Scientist: The target is Flowering-promoting factor 1-like protein 2 from malvids, possibly just one domain of it. Its sequence is: MSTRRSKVLVYLPTNQVISSYSVLEQILKGLGWERYSGVPDLLQYHKHSSNDLISLPRDFSRFNSVYMYDIVVKNPNVFHVRDM

The binder is an antibody Fv, numbered sequentially along each chain, and starts as: VH: QVQLKQSGPGLVQPGGSLSITCTVSGFSLAYYSIHWVRQSPGKGLEWLGVIWFKGKTNYNTPFTSRLSINKDNSKSQVFFKMNSLQSNDTAIYYCARSDLSLLNQLAYWGQGTLVTVSA VL: DIQMTQSPVILSVSPGERVSFSCRASQSINYRLHWYQQRTNGSPRLLIKYALFSASGIPSRFSGSGSGTDFTLSINSVESEDIADYYCQQKSNNFYTFGAGTKLELK

Backbone model:
């Protein structure tokens, strides 16, 4: 995998790279996101106070920068997309 | 396959009301939000509002007093109603659906409904 | 209120030329900028999402760049089928705003 073209999602408070959905889910739940039982083929999260929906491919290997930027914009000042 | 099919009146008198039904297929309104956008001659595209998958609505500020969006998930229908139309409301009106990929951009569009407000 | 300004109003080019479309936001919108193509008598077609990423089925000659307030859509080699109007669109909070559009025409 080319490190120049690969992106990673970073949790800014701890500078932790998001290495799995297990790590991501733990952080998202701490930010107030809850699992949403919507489309069966997706991993989805919502907040009660918001109309935002995070929708992810179930396979982490398909978690690319498009999803990472969506997470950044839905959680201001919490995440950052960085080159690997 | 995702489709959005629109009804519509075509001609409205000044001060009259516009009603458009957007009938969707290939997806459930329980999981997707539907946006409304219009396009007037020379003005380009103008976002009017949204009915979110949970049923709440947001309207663009100039339209809050005269726009109403409702839906019936079981009938796969979204209902757009706008009151007090004037000549500058002449436009093509579209319903559109966001993408599943979290991007909240308008990936699927209806065919449009031409609405003419004539004096 | 976030205003989107597109320039120029019209671009006239020959087939095979590279062309760039400009879109500027009145305040930072990070990457929340999307590009659409609309051919005569057609509905808008999503081209670029989050400023940078091609939508499904979009030819590789289309690319997007920028962040914050200044965004660019580029076609590296214009084809006759690219004759259309091009719109940028932002989403901030729960509100959407489109630019006024740029018309692409052939010389």
């Amino acid at each position: 995998m080319s490190t120049r073209r690969s992106k990673v999602l970073v949790y800014l408070p701890t500078n932790q790279v998001i290495s799995s959905y297990s790590v991501l889910e733990q952080i998202l739940k701490g930010l107030g996101w809850e699992r949403y039982s919507g489309v069966p083929d997706l991993l989805q999260y919502h907040k009660h106070s918001s109309n935002d929906l995070i929708s992810l491919p179930r396979d982490f290997s398909r978690f690319n920068s498009v999803y990472m930027y969506d997470i950044v914009v839905k959680n201001p000042n919490v995440f950052h997309v960085r080159d690997m | 396959q995702v489709q959005l099919k629109q009804s519509g009146p075509g001609l409205v008198q000044p001060g009259g009301s516009l009603s458009i039904t957007c009938t969707v297929s290939g997806f459930s309104l329980a999981y997707y939000s539907i946006h409304w956008v219009r396009q007037s001659p020379g003005k380009g595209l103008e976002w009017l509002g949204v009915i979110w998958f949970k049923g709440k609505t947001n309207y663009n500020t100039p339209f809050t007093s005269r726009l109403s969006i409702n839906k019936d998930n079981s009938k796969s229908q979204v209902f757009f109603k706008m009151n007090s139309l004037q000549s500058n409301d002449t436009a093509i009106y579209y319903c559109a659906r966001s993408d599943l990929s979290l991007l909240n951009q308008l990936a699927y569009w209806g065919q449009g409904t031409l609405v003419t407000v004539s004096a | 209120d976030i205003q989107m300004t597109q320039s120029p109003v019209i671009l006239s080019v020959s087939p095979g030329e590279r062309v760039s479309f400009s879109c500027r936001a009145s305040q930072s919108i990070n990457y929340r900028l999307h590009w659409y193509q609309q051919r005569t008598n057609g509905s808008p077609r999503l081209l670029i999402k989050y400023a940078l990423f091609s939508a499904s089925g979009i030819p590789s000659r289309f690319s997007g760049s920028g962040s914050g307030t200044d965004f660019t859509l580029s076609i590296n080699s214009v084809e006759s089928e690219d004759i259309a109007d091009y719109y940028c669109q932002q989403k901030s909070n729960n509100f959407y705003t489109f630019g006024a559009g740029t018309k692409l025409e052939l010389k």

What is the site like?

Colleague: It combines target loops carrying Y36, L42 and N51 to L53, a strand at S55 and L56, and helical residues between R62 and K74. All structures and binding outcomes here are computed, not measured.

Scientist: What does the first change, light-chain Y31N, do?

Colleague: Predicted binding is weaker, so the start remains the baseline. A CDR-L1 ring becomes a small amide, but neither design docks reliably, so contacts cannot explain the difference.

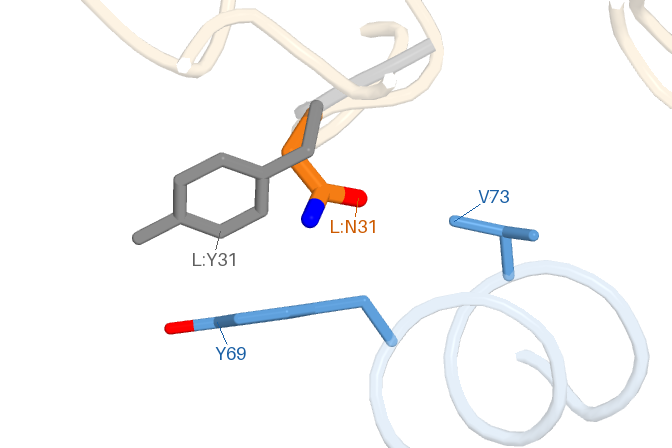
Light-chain Y31N near target Y69 and V73, with the old side chain gray, the new one orange and target residues blue. The close-ups each come from a single predicted structure, whose polar contacts are dashed; some don't hold up in repeat predictions, and the text doesn't count them.

Scientist: And heavy-chain S101Y/L103N, in CDR-H3?

Colleague: Predicted binding is stronger, and both changes enter the baseline. A defined pose appears: heavy-chain Y101 lies against target L42, S55, L56, P57 and Y67, while heavy-chain N103 hydrogen-bonds to target K74 and the L53 backbone. The ring plausibly suits that largely nonpolar patch and the amide its polar neighbours, though this trial cannot divide the credit.

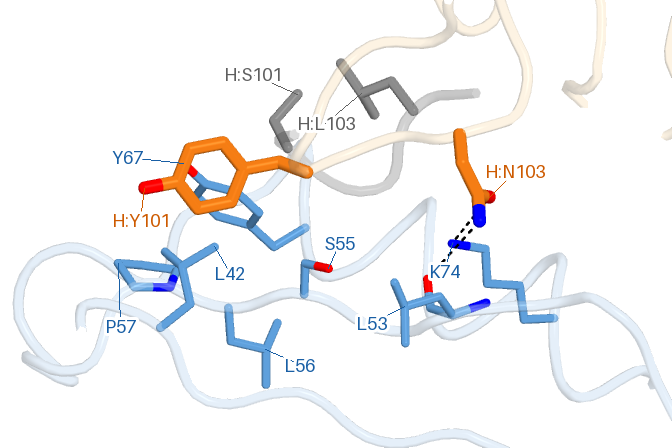
Heavy-chain S101Y/L103N with target L42, L53, S55, L56, P57, Y67 and K74.

Scientist: What about heavy-chain F53W?

Colleague: Predicted binding is about the same, and phenylalanine stays. Either ring at this CDR-H2 position rests against target Y36 and L53, so the extra bulk seems to add little.

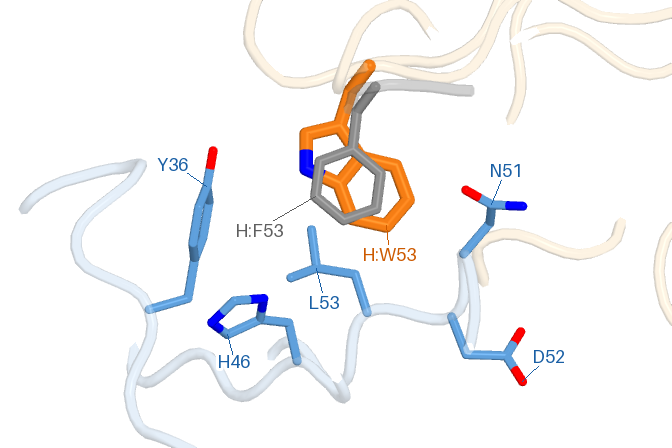
Heavy-chain F53W with target Y36, H46, N51, D52 and L53.

Scientist: How does heavy-chain L102D fare?

Colleague: It makes predicted binding far weaker and is dropped. The leucine lies against target V66 and D70; with aspartate, the pose becomes uncertain. Losing nonpolar contact while placing a negative charge beside target D70 is a likely cause.

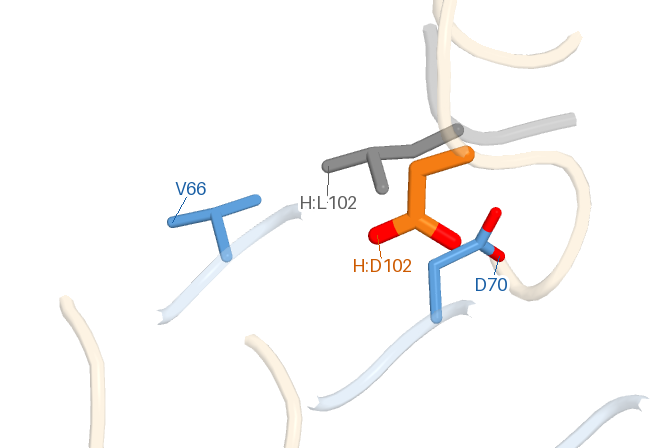
Heavy-chain L102D with target V66 and D70.

Scientist: What happens with heavy-chain Y101A/L102F?

Colleague: Predicted binding hardly moves, so the baseline stands. Alanine gives up the tyrosine's broad packing and only grazes target L53, S55 and K74. Phenylalanine brushes target D70 and K74, losing the leucine's contact with V66. These thinner contacts don't explain the level outcome.

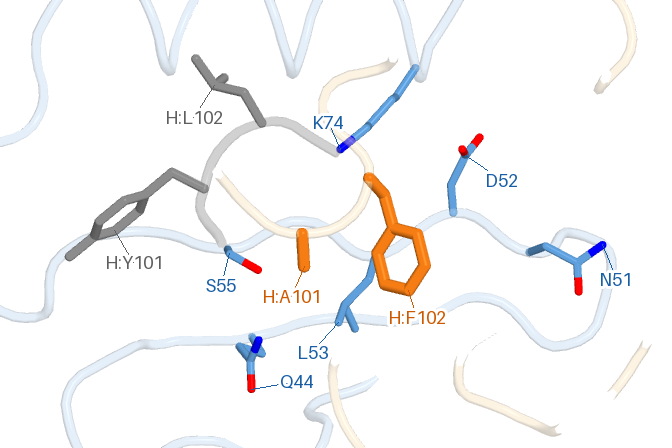
Heavy-chain Y101A/L102F, the old binder overlaid on the new pose, with target L53, S55 and K74.

Scientist: And heavy-chain K56N/L100D?

Colleague: The pair gives stronger predicted binding and is kept. In CDR-H2, asparagine hydrogen-bonds to target N51, which lysine only skimmed. In CDR-H3, aspartate loses the leucine's packing on target L42 and backbone bond to S55, touching both lightly. Elsewhere, heavy-chain Y32 gains target V39, while heavy-chain K54 loses target H46 and heavy-chain Y101 loses target S55. The new hydrogen bond may outweigh these losses, but neither change is tested alone.

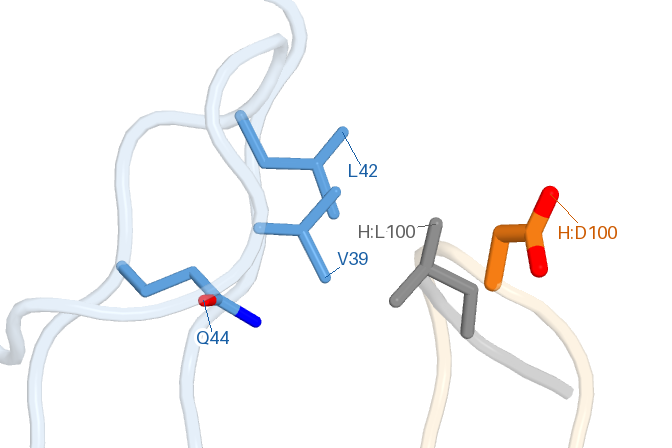
Heavy-chain L100D with target V39, L42 and Q44.

Scientist: What comes of heavy-chain Y31R/Y101D?

Colleague: Much weaker predicted binding, so neither is kept. The CDR-H1 tyrosine covered target Y36, G38 and V39, and the CDR-H3 tyrosine covered target L42, L56, P57 and Y67. Now no reliable pose emerges. Charges probably suit these largely nonpolar surfaces poorly, though either change could be responsible.

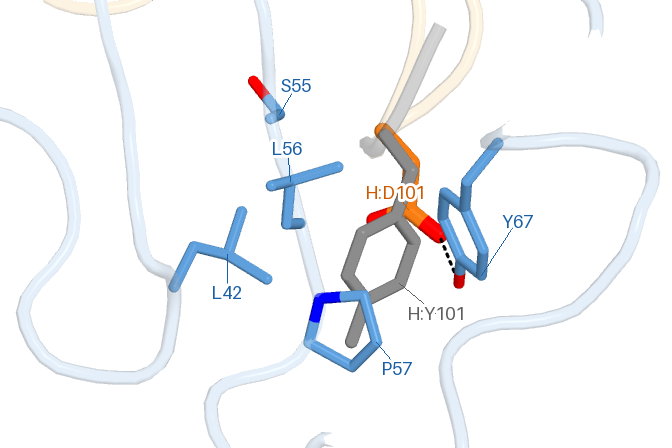
Heavy-chain Y101D with target L42, S55, L56, P57 and Y67.

Scientist: How about heavy-chain Y101L with light-chain S54L?

Colleague: Predicted binding is roughly level, and the baseline holds. Heavy-chain L101 retains target L42 and Y67 but loses L56 and P57, while the heavy-chain L102 backbone gains a hydrogen bond to target K74, perhaps compensating. Light-chain position 54, in CDR-L2, makes no consistent contact either way.

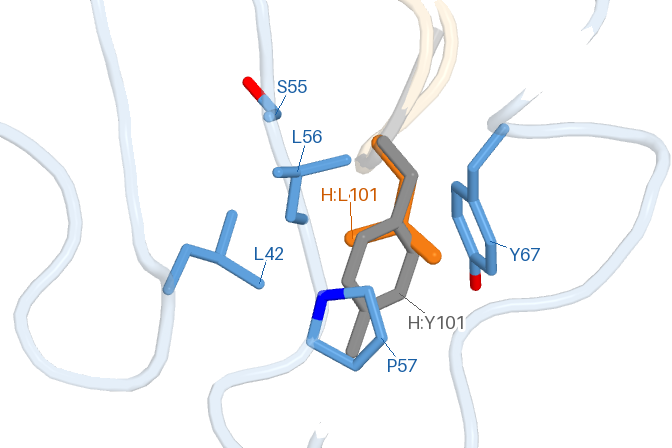
Heavy-chain Y101L with target L42, S55, L56, P57 and Y67.

Scientist: And heavy-chain Y101S/N103L, restoring the starting residues there?

Colleague: Predicted binding is weaker, and the reversal is discarded. Serine meets only target S55 instead of the tyrosine's wide patch. Leucine settles against target D52 and L53, where asparagine lightly touched L53 and K74. That added packing apparently cannot replace what the pair gives up.

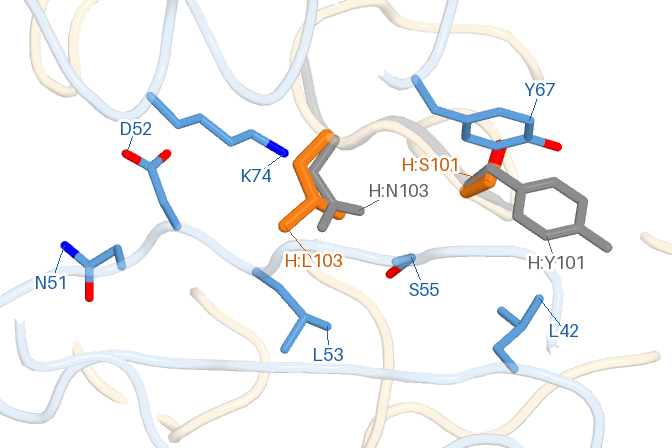
Heavy-chain Y101S/N103L with target L42, D52, L53, S55, Y67 and K74.

Scientist: What does heavy-chain Q105V do?

Colleague: Predicted binding is far stronger, making this the baseline. Neither residue has a lasting target contact, so the effect looks indirect; the branched valine may help shape CDR-H3. Heavy-chain K54 regains packing on target H46, heavy-chain Y101 regains target S55, and heavy-chain N103 hydrogen-bonds to the target N51 backbone. A salt bridge from light-chain K91 to target D52 is lost.

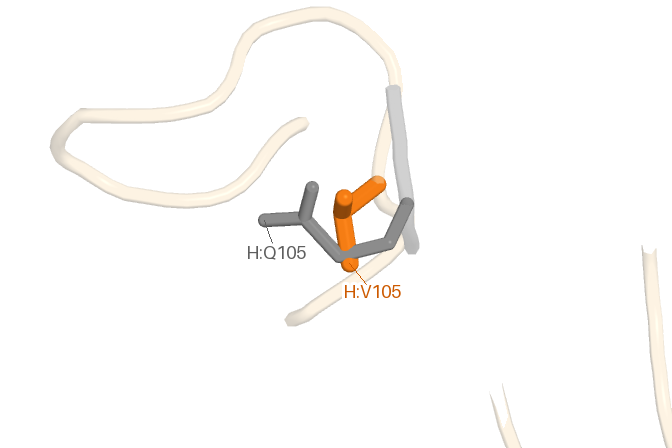
Heavy-chain Q105V, with no target residue near enough to draw.

Scientist: And heavy-chain S33N/S98T?

Colleague: There is no real shift in predicted binding, and both serines stay. These CDR-H1 and CDR-H3 positions don't steadily engage the target before or after. Heavy-chain N58 loses its hydrogen bond to target N51, at no evident cost.

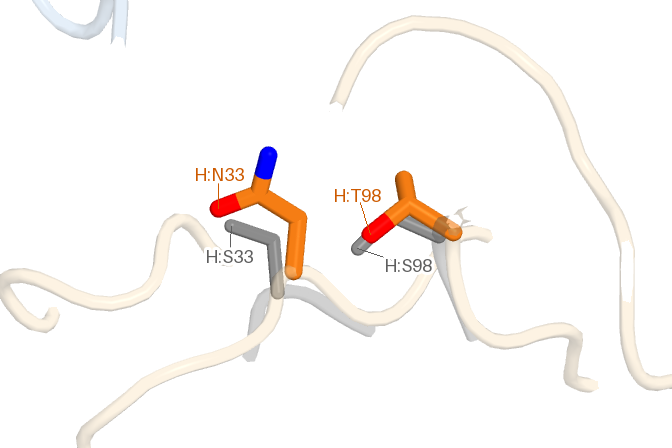
Heavy-chain S33N/S98T, with no target residue within drawing range.

Scientist: What about heavy-chain A30K with light-chain K91R?

Colleague: Predicted binding stays about even, so neither is adopted. In CDR-L3, arginine forms a salt bridge with target D52, which lysine scarcely reached. In CDR-H1, the backbone hydrogen bond from position 30 to target Y36 fades to a light touch. Gain and loss may cancel.

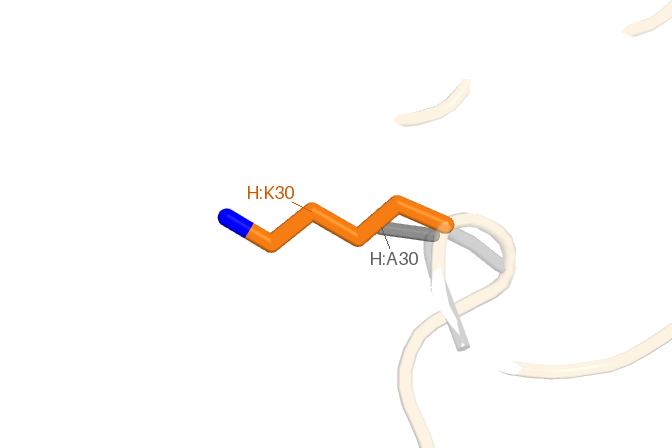
Heavy-chain A30K, with no target residue close enough to show.

Scientist: How does heavy-chain Y101L do with light-chain R32F?

Colleague: Predicted binding is much weaker, and the baseline is retained. The tyrosine spanned its patch and by now also hydrogen-bonded to target R62, while the CDR-L1 arginine leaned on target V73. The variant cannot be placed with confidence, and this trial alone doesn't separate the two changes.

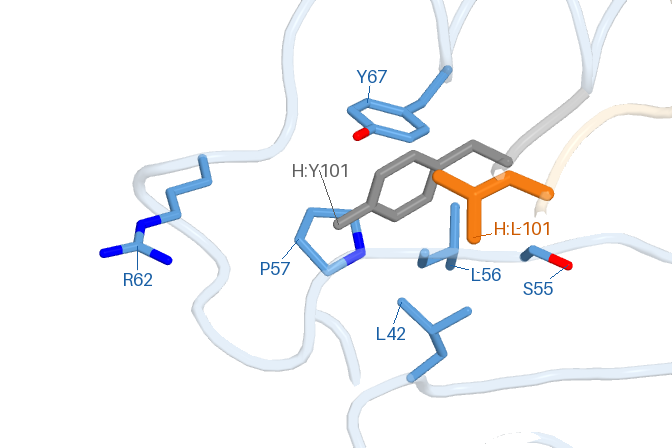
Heavy-chain Y101L with target L42, S55, L56, P57, R62 and Y67.

Scientist: And heavy-chain N103L by itself?

Colleague: Far weaker predicted binding, so asparagine stays. Leucine still meets target L53, but the hydrogen bonds to target K74 and the N51 backbone disappear, and light-chain L52 loses target Y69. The two side chains are similar in size, which suggests that the amide's polarity is what matters.

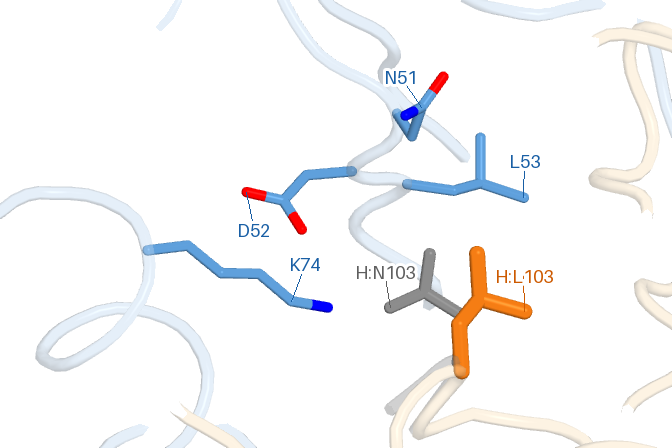
Heavy-chain N103L with target N51, D52, L53 and K74.

Scientist: What follows from heavy-chain D100E with light-chain F53L?

Colleague: Binding is predicted to be weaker, and both are set aside. Glutamate, like aspartate, only grazes target L42 and S55. In CDR-L2, leucine keeps target V66 and Y69 but loses the ring's contact with S65, although heavy-chain L102 gains target V66. Reduced coverage of the helix may be the cost, but the longer acid could contribute.

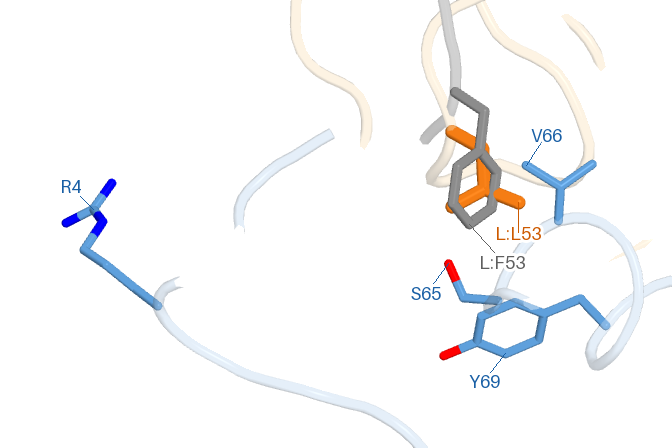
Light-chain F53L with target R4, S65, V66 and Y69.

Scientist: And heavy-chain Y101G/L102Y?

Colleague: Predicted binding becomes far weaker, leaving the baseline in place. Glycine keeps just a faint touch on target S55, and the new tyrosine brushes target K74 where leucine packed against D70. Heavy-chain N103 loses its bond to target K74 and heavy-chain K54 its packing on target H46, though heavy-chain Y31 gains target Y36. A ring one position along seems no substitute, and glycine may loosen the loop.

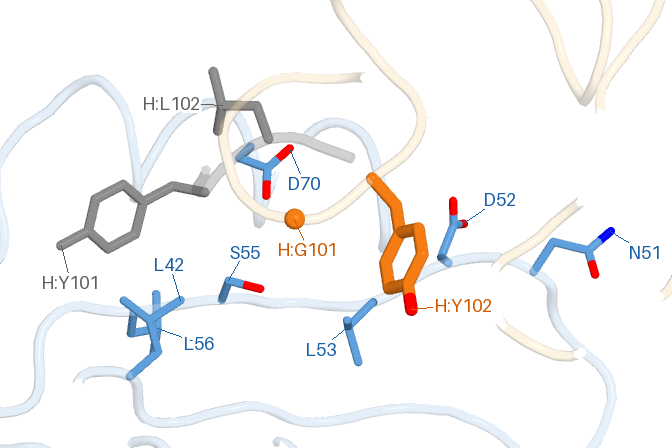
Heavy-chain Y101G/L102Y with target L42, L53, S55, L56 and D70.

Scientist: What about heavy-chain F53T with light-chain F53R?

Colleague: They leave predicted binding much weaker, so both phenylalanines remain. The heavy-chain ring sat on target Y36 and L53, the light-chain ring on target S65, V66 and Y69. With a small polar residue and a charged one, no dependable pose survives, plausibly through lost nonpolar packing at either site or both.

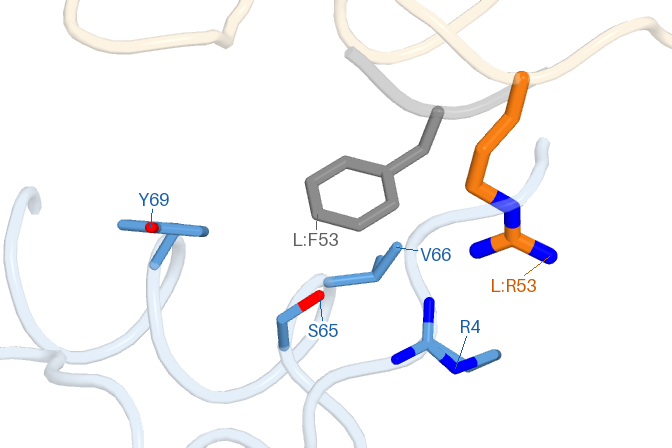
Light-chain F53R with target R4, S65, V66 and Y69.

Scientist: And heavy-chain Y101L alone?

Colleague: Predicted binding is far weaker, and tyrosine stays. Leucine holds target L42 and Y67 but loses S55, L56, P57 and the hydrogen bond to R62. This change was tolerated alongside light-chain S54L, on a baseline lacking those contacts with target S55 and R62, so the tyrosine may now have more to lose.

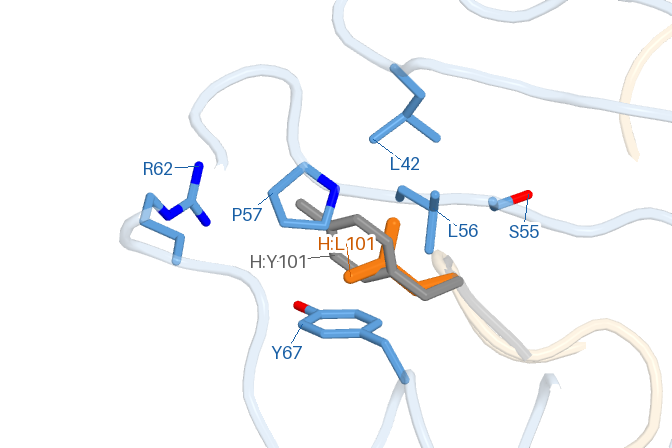
Heavy-chain Y101L with target L42, S55, L56, P57, R62 and Y67.

Scientist: Which design is best overall?

Colleague: The one carrying heavy-chain K56N/L100D/S101Y/L103N/Q105V, with the light chain unchanged. Its interface is confidently modelled, and its predicted binding is far stronger than the start's. Its sequence is: VH: QVQLKQSGPGLVQPGGSLSITCTVSGFSLAYYSIHWVRQSPGKGLEWLGVIWFKGNTNYNTPFTSRLSINKDNSKSQVFFKMNSLQSNDTAIYYCARSDDYLNNVLAYWGQGTLVTVSA VL: DIQMTQSPVILSVSPGERVSFSCRASQSINYRLHWYQQRTNGSPRLLIKYALFSASGIPSRFSGSGSGTDFTLSINSVESEDIADYYCQQKSNNFYTFGAGTKLELK

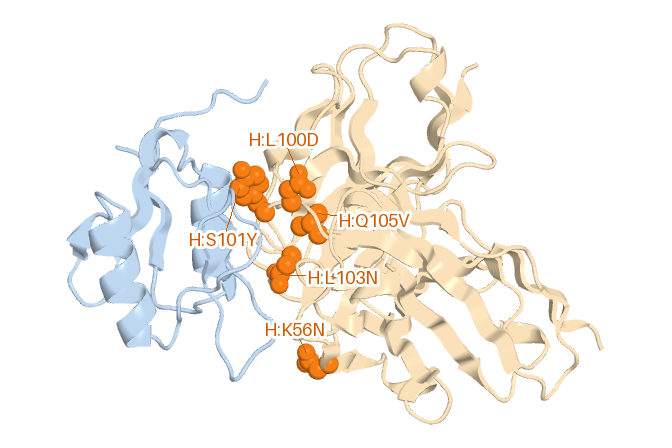
The whole final complex, target pale blue and binder pale orange, with side chains that differ from the start as orange spheres.

Scientist: So what does this target want from a binder?

Colleague: The predictions favor a heavy-chain CDR-H3 with tyrosine at 101, spanning target L42, P57 and Y67 and bonding to R62; leucine at 102, against target D70; and asparagine at 103, bonding to target K74 and the N51 backbone. Heavy-chain V105 appears to support them indirectly.

Around that core, heavy-chain Y31, Y32 and F53 lay rings on the target loops, heavy-chain K54 bonds to target H46, and the heavy-chain N56 and N58 amides bond to target N51. Light-chain Y31, R32, Y50, L52 and F53 cover the target's helical surface from S65 to V73, mostly with aromatic or nonpolar side chains.

The predictions disfavor aspartate at heavy-chain 102, leucine at 103 and, in the final setting, leucine at 101. Paired changes also argue against swapping the contact rings for charged or small polar residues, though they leave each position's share unresolved.